# Side-chain swaps in a nanobody against a bacterial synthase

The target is bacterial 2-C-methyl-D-erythritol 2,4-cyclodiphosphate synthase.

Target sequence: MFRIGQSSDIHQLIQGRKLILGGVEIDHERGLLGHSDADALLHAIAESILGALALGDLGKHFPDTAKEYKNMNSLWMLQEVYKMMDKQGYKINNLDALIMIERPKMAPHIAKMRENVAAALHCDIDQVSIKATRGEKMGFVGREEGVLAQCIVLLIKK

Starting nanobody, numbered sequentially along the chain: QVQLVETGGGLVQPGGSLRLSCTASGYIDKHDAYNWVRQAPGKGLEWLSGIMRQATMTYYVDSVKGRFTISRDNAKNTLYLQMNSLQPDDTAVYFCARGKGIGPGGDMDYWGQGTQVTVSS

Co-folded model of the target and the binder:
């Protein structure tokens, strides 16, 4: 038995924040605005899994008022979502994710992002595809105003 | 099954340093997560830090950030906790534990016996 989920997540690029995507800190003059580390890629992956399980969104499960998640980063959140998936009797079949970001280049960081996601989801790296593309100087991505991350996930019954 | 053995505890003066080791044996999965947890006298368990076996992902509780460093040597199946700038409040039994993830919700299923750390003049 298979279940499919998807999600998209957008975060603004601003000065004074670190750029963290896929659990990797990337050297850049701007980072992502958000409550924690604002990791748009991990949020999209996590929420796609919640969607595949019909469990709602991240806000339902990780409210910013919960003290036990204070200083929690998005990789920690992703492994909590793994636990929800595991308890429902599902595992990752594969996932395909996309980062839409104008600068900097993502290519040097993709392998590490895949390692982090595979580790958190207890799957192999060849089940985690992460790609990047630019906005081509158009729209909020191309104008370097923000980053869009997307994920489609296929879960399989254990 | 998995066995975890901690070493490196002892008595140290305030401001001093210790390095704890935890060696894992038995069945070891590439998806294992390893955590350091301590229990001060008369207190409950406090999660300190965690690391995934197959990733660079590490986390620390705020009270030890900048002073403690978790690391691993997968070839030796050994987890380390480097503890610097130790203070009397760090006095505790320190455990390593394996689970499905890192952090307070790591679902830890195997624990070591613990090693005593005492910070005193």
């Amino acid at each position: 038995m298979f279940r499919i989920g998807q999600s998209s997540d957008i975060h603004q690029l601003i000065q004074g924040r670190k750029l963290i995507l896929g659990g990797v800190e990337i050297d850049h003059e701007r980072g992502l605005l958000g409550h924690s580390d604002a990791d748009a890629l991990l949020h999209a992956i996590a929420e796609s899994i919640l969607g595949a399980l019909a469990l709602g969104d991240l806000g339902k499960h990780f409210p910013d008022t919960a003290k036990e998640y204070k200083n929690m980063n998005s990789l920690w959140m992703l492994q909590e979502v793994y636990k929800m998936m595991d308890k429902q009797g599902y595992k990752i079949n594969n996932l395909d994710a996309l980062i839409m970001i104008e600068r900097p280049k993502m290519a040097p960081h993709i392998a590490k992002m895949r390692e982090n996601v595979a580790a958190a989801l207890h799957c192999d790296i060849d089940q985690v595809s992460i790609k990047a593309t630019r906005g081509e100087k158009m729209g909020f991505v191309g104008r370097e105003e923000g980053v869009l991350a997307q994920c489609i996930v296929l879960l399989i019954k254990k | 099954q998995v066995q975890l053995v901690e070493t490196g505890g002892g008595l140290v003066q305030p401001g001093g340093s210790l390095r704890l080791s935890c060696t894992a044996s038995g069945y070891i999965d590439k998806h294992d997560a390893y955590n350091w947890v301590r229990q001060a006298p008369g207190k409950g368990l406090e999660w300190l830090s965690g690391i995934m076996r197959q990733a660079t992902m590490t986390y620390y509780v705020d009270s030890v950030k900048g002073r403690f460093t978790i690391s691993r040597d997968n070839a030796k199946n050994t987890l380390y906790l480097q503890m610097n700038s130790l203070q009397p409040d760090d006095t505790a039994v320190y455990f390593c534990a394996r689970g499905k993830g890192i952090g307070p919700g790591g679902d830890m299923d195997y624990w070591g016996q613990g090693t005593q750390v005492t910070v005193s003049s």

All structures and binding effects described here are computational predictions, not laboratory measurements.

Step 1. Swapping H31R in CDR1 and Y59S in CDR2 of the nanobody is predicted to weaken binding. Neither the starting design nor this variant can be placed reliably on the target, so contacts cannot explain the difference. The starting design remains the best design so far.

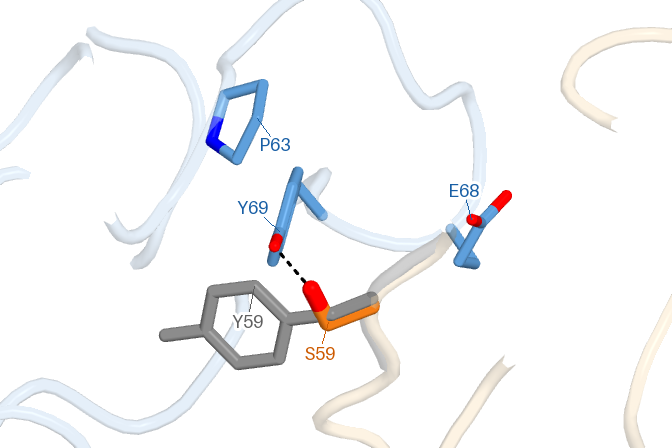
Y59S, with the old binder overlaid on the new pose, showing the old side chain in gray, the new one in orange and target Pro63, Glu68 and Tyr69 in blue. Throughout, dashed lines are the polar contacts of just the one model drawn; some don't hold up in repeat predictions, and the text doesn't count them.

Step 2. With H31N in CDR1 and G103Y in CDR3, predicted binding is reduced. The nanobody's position is uncertain both before and after, which leaves no structural explanation. Neither swap is kept.

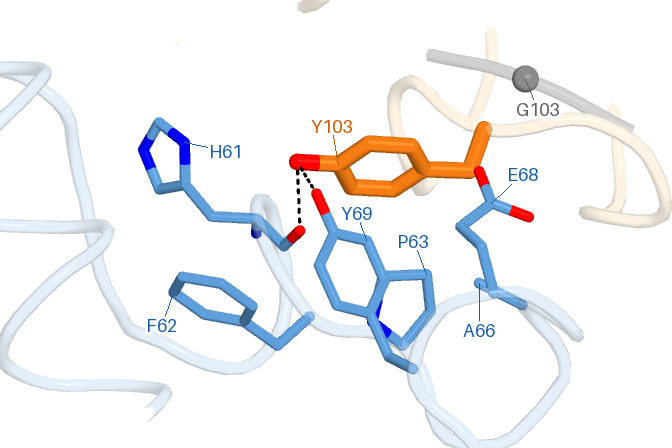
G103Y, with the old binder overlaid on the new pose, beside target His61, Phe62, Pro63, Ala66, Glu68 and Tyr69.

Step 3. Q54S in CDR2 and G101F in CDR3 are predicted to strengthen binding greatly. The nanobody now takes up a well-defined position, with Phe101 lying against the target's helical residues Gln79, Tyr82 and Lys83, while Ser54 only grazes target Glu115 and Ala119. A ring in place of glycine plausibly supplies an anchor, although the shorter side chain at 54 may also help. Both swaps are carried forward.

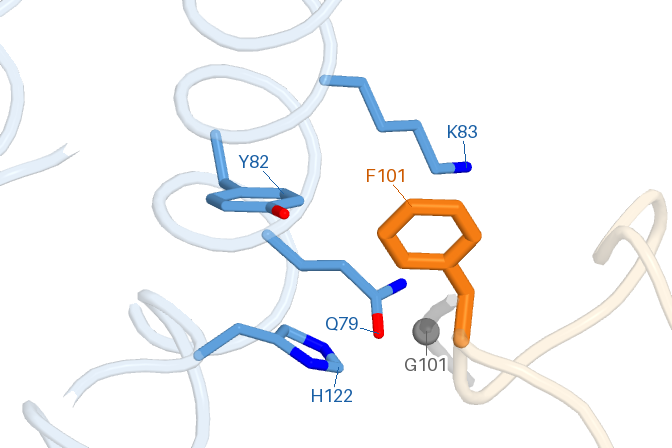
G101F with target Gln79, Tyr82, Lys83 and His122.

Step 4. The variant carrying F101W and I102Q in CDR3 is expected to be a much weaker binder. Before the swaps, Phe101 rests on the target helix and the backbone of Ile102 hydrogen-bonds to target Gln79. Afterward, no dependable arrangement emerges. Tryptophan may be too bulky here, or polar glutamine may suit the loop poorly. Both are dropped.

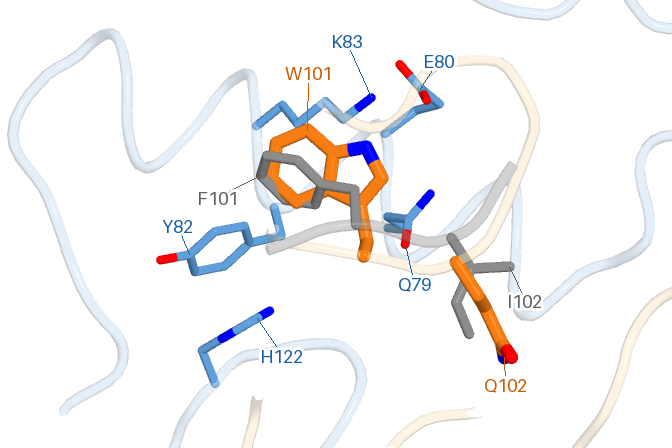
F101W and I102Q, overlaid on the earlier design's pose, with target Gln79, Glu80, Tyr82, Lys83 and His122.

Step 5. H31L in CDR1 and M52D in CDR2 are predicted to destabilize the complex severely. In the best design so far, His31 lies against target His122 and hydrogen-bonds to the backbone of Cys123, while Met52 covers target Ala119. The variant has no reliable placement and is discarded. Leucine cannot form that side-chain hydrogen bond, and aspartate would bring a charge to a nonpolar contact, so either could be responsible.

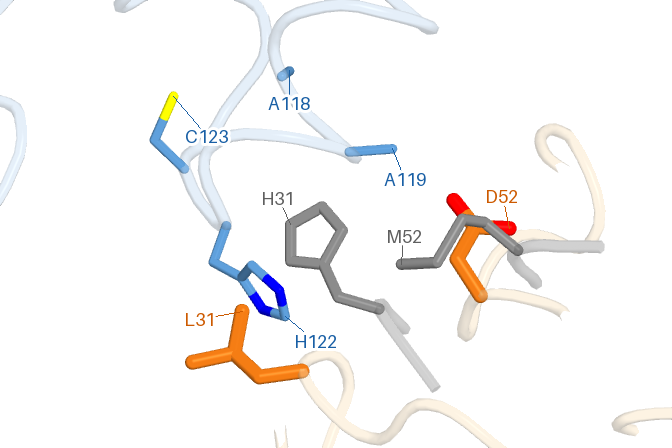
H31L and M52D with target Ala118, Ala119, His122 and Cys123.

Step 6. After S54F and T56Y in CDR2, predicted binding is sharply reduced. Ser54 skims target Glu115 and Ala119, and Thr56 skims target Lys112 and Asn116. With rings at both positions, the binding geometry becomes uncertain, perhaps because this largely polar stretch of helix leaves little room for them. Serine and threonine stay.

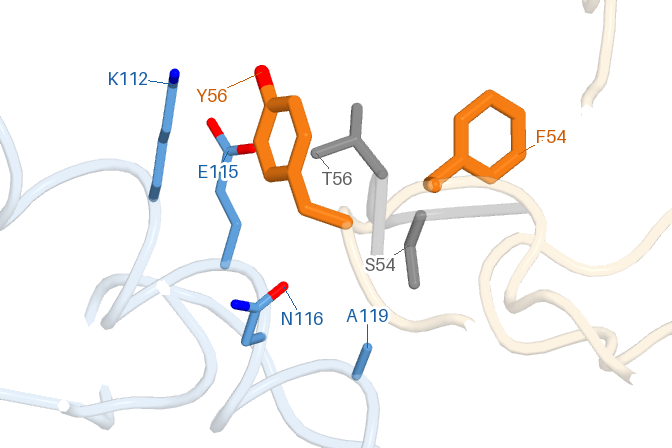
S54F and T56Y with target Lys112, Glu115, Asn116 and Ala119.

Step 7. Combining H31Y in CDR1 with K100D in CDR3 is predicted to weaken binding greatly. Both original residues lean on target His122. Lys100 also lies along target Tyr82, hydrogen-bonds to it, and bonds to His122 through its own backbone. The variant cannot be positioned with confidence and is set aside. Aspartate probably lacks the reach of lysine, and tyrosine may not reproduce the bond from His31 to target Cys123.

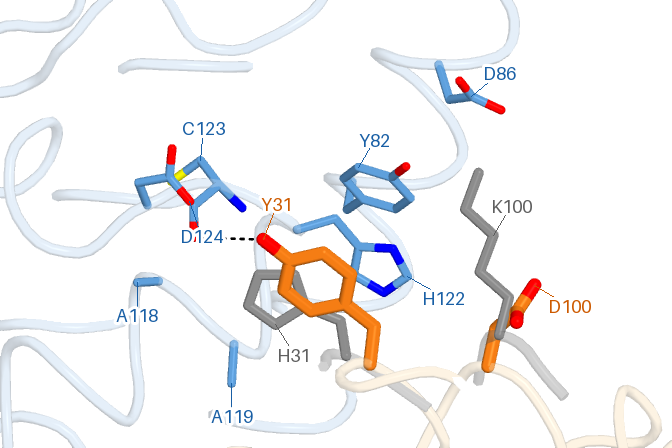
H31Y and K100D with target Tyr82, Asp86, Ala118, Ala119, His122, Cys123 and Asp124.

Step 8. A55L in CDR2 and F101M in CDR3 give what is expected to be a far weaker binder. Ala55 sits lightly against target Glu115, Asn116 and Ala119, where leucine may crowd the helix. Methionine is hydrophobic but lacks the flat face that Phe101 presents to target Gln79, Tyr82 and Lys83. The variant's placement is too uncertain to check either idea, and both swaps are dropped.

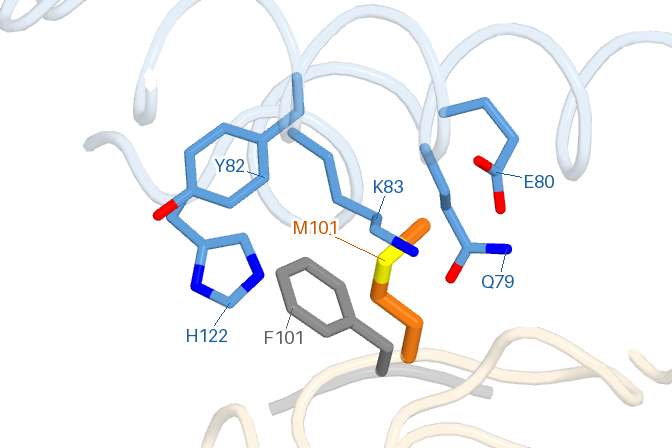
F101M with target Gln79, Glu80, Tyr82, Lys83 and His122.

Step 9. S54D in CDR2 and G103D in CDR3 are predicted to destabilize the complex strongly. Ser54 makes only glancing contact with target Glu115 and Ala119, as Gly103 does with target Trp76, yet the variant loses its defined position. Repulsion from Glu115 is one possible cause, and the loss of glycine's backbone freedom is another. The best design so far stands.

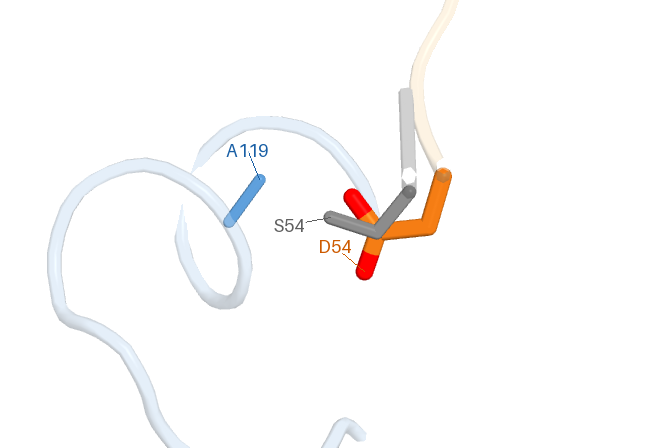
S54D with target Ala119.

Step 10. With M52F and Y59M in CDR2, predicted binding is greatly improved. Met52 meets target Ala119 alone, whereas Phe52 spans Leu75, Ala119 and Ala120. Likewise, Tyr59 meets target Leu75, whereas Met59 spreads across Asn73, Leu75 and Trp76. The binder's Met57 gains a backbone hydrogen bond to target Asn116, while its Trp47 and Pro104 loosen from Trp76. Broader coverage of this mostly hydrophobic surface seems to outweigh those losses. Both swaps are kept.

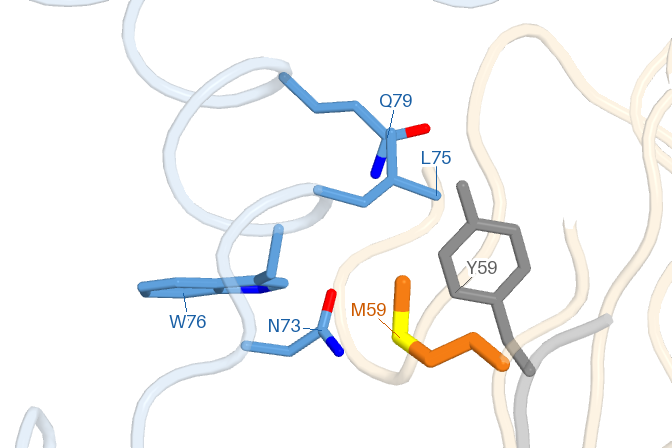
Y59M with target Asn73, Leu75, Trp76 and Gln79.

Step 11. S54D in CDR2 paired with K100S in CDR3 is predicted to weaken binding greatly. Ser100 retains the backbone hydrogen bond to target His122, but gives up lysine's bond to Tyr82 and its packing against both rings. Asp54 remains near target Glu115 and no longer reaches Ala119. The lost lysine contacts offer a likely explanation, although the added negative charge may contribute. Neither swap is retained.

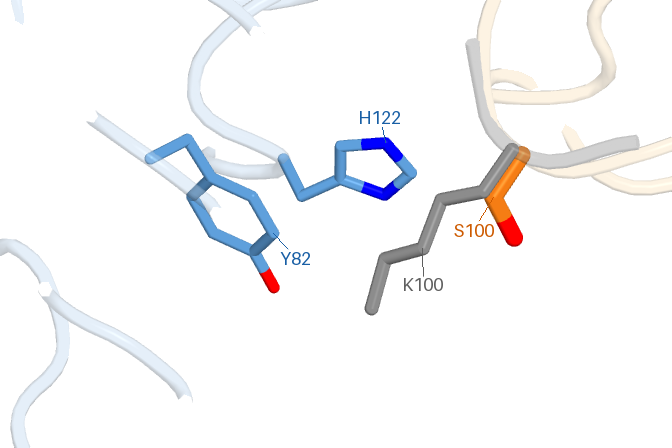
K100S with target Tyr82 and His122.

Step 12. The design with S54G in CDR2 and P104Y in CDR3 is expected to be a weaker binder. Gly54 loses serine's faint contact with target Ala119, and Tyr104 finds no consistent partner where proline brushed target Trp76. Elsewhere, His31 shifts from target Ala119 to Cys123, and Lys100 loses its hydrogen bond to target Tyr82. Part of the cost may therefore fall on residues that were never swapped. The variant is discarded.

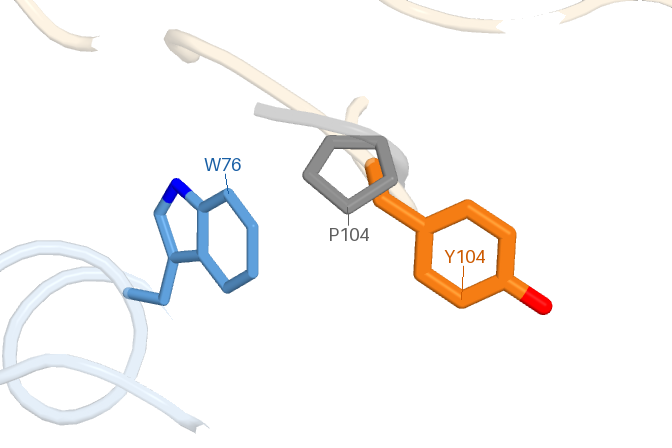
P104Y with target Trp76.

Step 13. M59V in CDR2 and G105D in CDR3 leave predicted binding essentially unchanged. The shorter Val59 keeps target Trp76 but loses Asn73 and Leu75. Asp105 gains a backbone hydrogen bond to target Lys83, while bringing its negative charge close to Glu80. The binder's Trp47 and Pro104 settle back against Trp76. Gains and losses appear to cancel, and the best design so far keeps Met59 and Gly105.

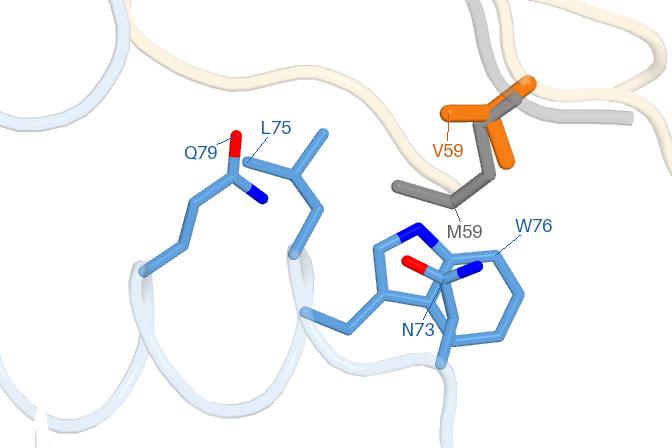
M59V with target Asn73, Leu75, Trp76 and Gln79.

Step 14. F52W and S54N in CDR2 are predicted to destabilize the complex severely. Trp52 still covers target Ala119 and Ala120 but trades Leu75 for Gln79, and Asn54 grazes only target Glu115. Nearby, Met57 loses both its packing and its backbone hydrogen bond with target Asn116. The larger ring may push CDR2 out of position, though its effect cannot be separated from that of asparagine. Both swaps are dropped.

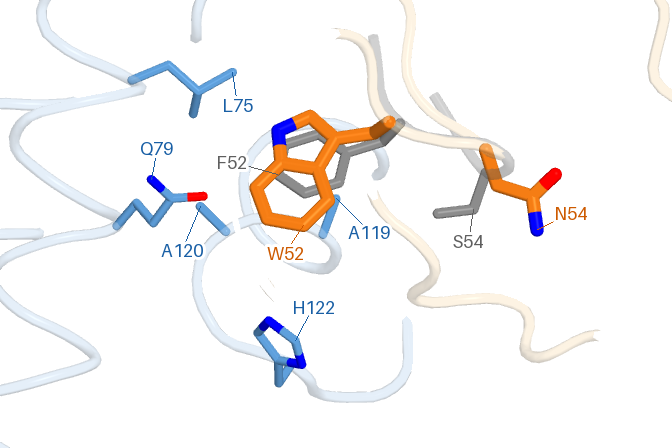
F52W and S54N with target Leu75, Gln79, Ala119, Ala120 and His122.

Step 15. With I102Y and G105S in CDR3, predicted binding is reduced. Tyr102 preserves the backbone hydrogen bond to target Gln79 but rests on Trp76 instead of Leu75, and Ser105 only brushes target Lys83. Met59 also loses Leu75, and Met57 releases target Asn116, which now bonds to the backbone of Thr56. Poorer coverage of Leu75 may explain the decline. Ile102 and Gly105 stay.

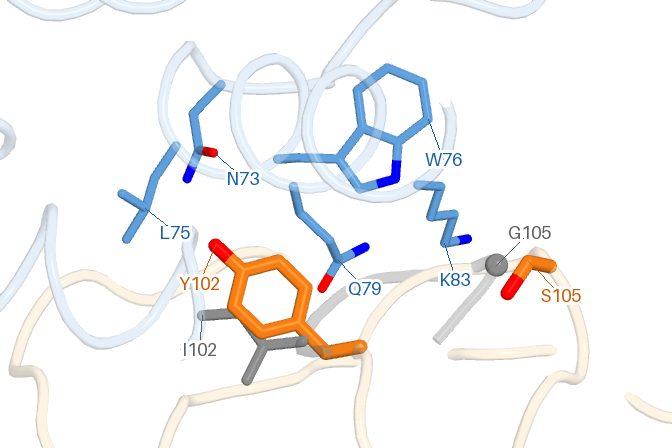
I102Y and G105S with target Asn73, Leu75, Trp76, Gln79 and Lys83.

Step 16. M57F in CDR2 and G106Q in CDR3 are predicted to stabilize the complex. Phe57 keeps methionine's contacts with target Gly23 and Leu75 and the backbone hydrogen bond to Asn116, though it no longer lies against that asparagine. Where glycine had no lasting contact, Gln106 hydrogen-bonds to target Glu80 and Lys83. Phe52 loses target Ala120 and Ile102 loses Leu75, but the new polar bonds, perhaps helped by the rigid ring, seem to more than compensate. Both swaps are carried forward.

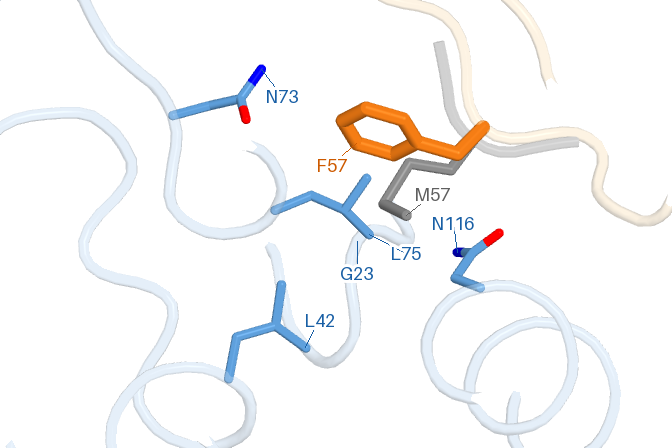
M57F with target Gly23, Leu42, Asn73, Leu75 and Asn116.

Step 17. T56G in CDR2 and P104Y in CDR3 are predicted to weaken binding. Of threonine's light contacts with target Lys112, Glu115 and Asn116, glycine keeps only the last. Tyr104 replaces proline's packing against target Met72 with hydrogen bonds, from its side chain to the backbone of Glu68 and from its own backbone to Trp76. Both swaps make the loops more flexible, a cost that the new bonds may not repay. Neither is kept.

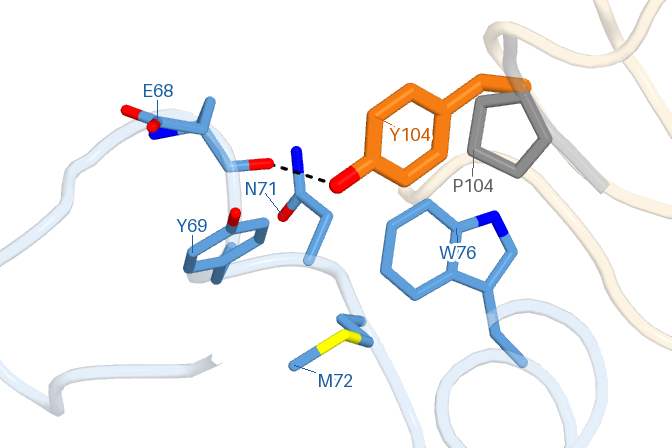
P104Y with target Glu68, Tyr69, Asn71, Met72 and Trp76.

The best design overall comes from step 16. It carries M52F, Q54S, M57F, Y59M, G101F and G106Q, and is expected to be a much stronger binder than the starting nanobody.

Final sequence: QVQLVETGGGLVQPGGSLRLSCTASGYIDKHDAYNWVRQAPGKGLEWLSGIFRSATFTMYVDSVKGRFTISRDNAKNTLYLQMNSLQPDDTAVYFCARGKFIGPGQDMDYWGQGTQVTVSS

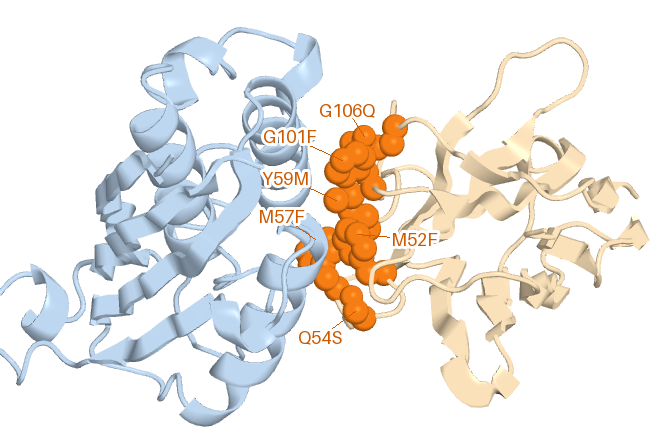
The final complex, with the target in pale blue, the binder in pale orange and side chains that differ from the start as orange spheres.

Against this target, the predictions favor a CDR3 that grips the helix from Gln79 to Lys83. That means a phenyl ring at binder position 101, a long lysine at 100 reaching target Tyr82 and His122, and a backbone hydrogen bond from 102 to Gln79. A neutral amide at 106 suits the oppositely charged target pair Glu80 and Lys83. In CDR1, the favored design keeps His31, which combines packing with a hydrogen bond to target Cys123, and Lys30, never varied, which forms a salt bridge with target Asp124.

In CDR2, the predictions favor hydrophobic side chains over target Leu75, Trp76 and Ala119: phenylalanine at 52 and 57, and methionine at 59, where valine may be tolerated. Between them, the small Ser54, Ala55 and Thr56 suit the helix around target Glu115 and Asn116.

The predictions disfavor tryptophan at 52 or 101, methionine at 101, bulky residues at 54 through 56, aspartate at 52, 54, 100 or 103, tyrosine in place of Pro104, and every replacement tried for His31. Because the swaps come in pairs, each of these single-position preferences remains an inference.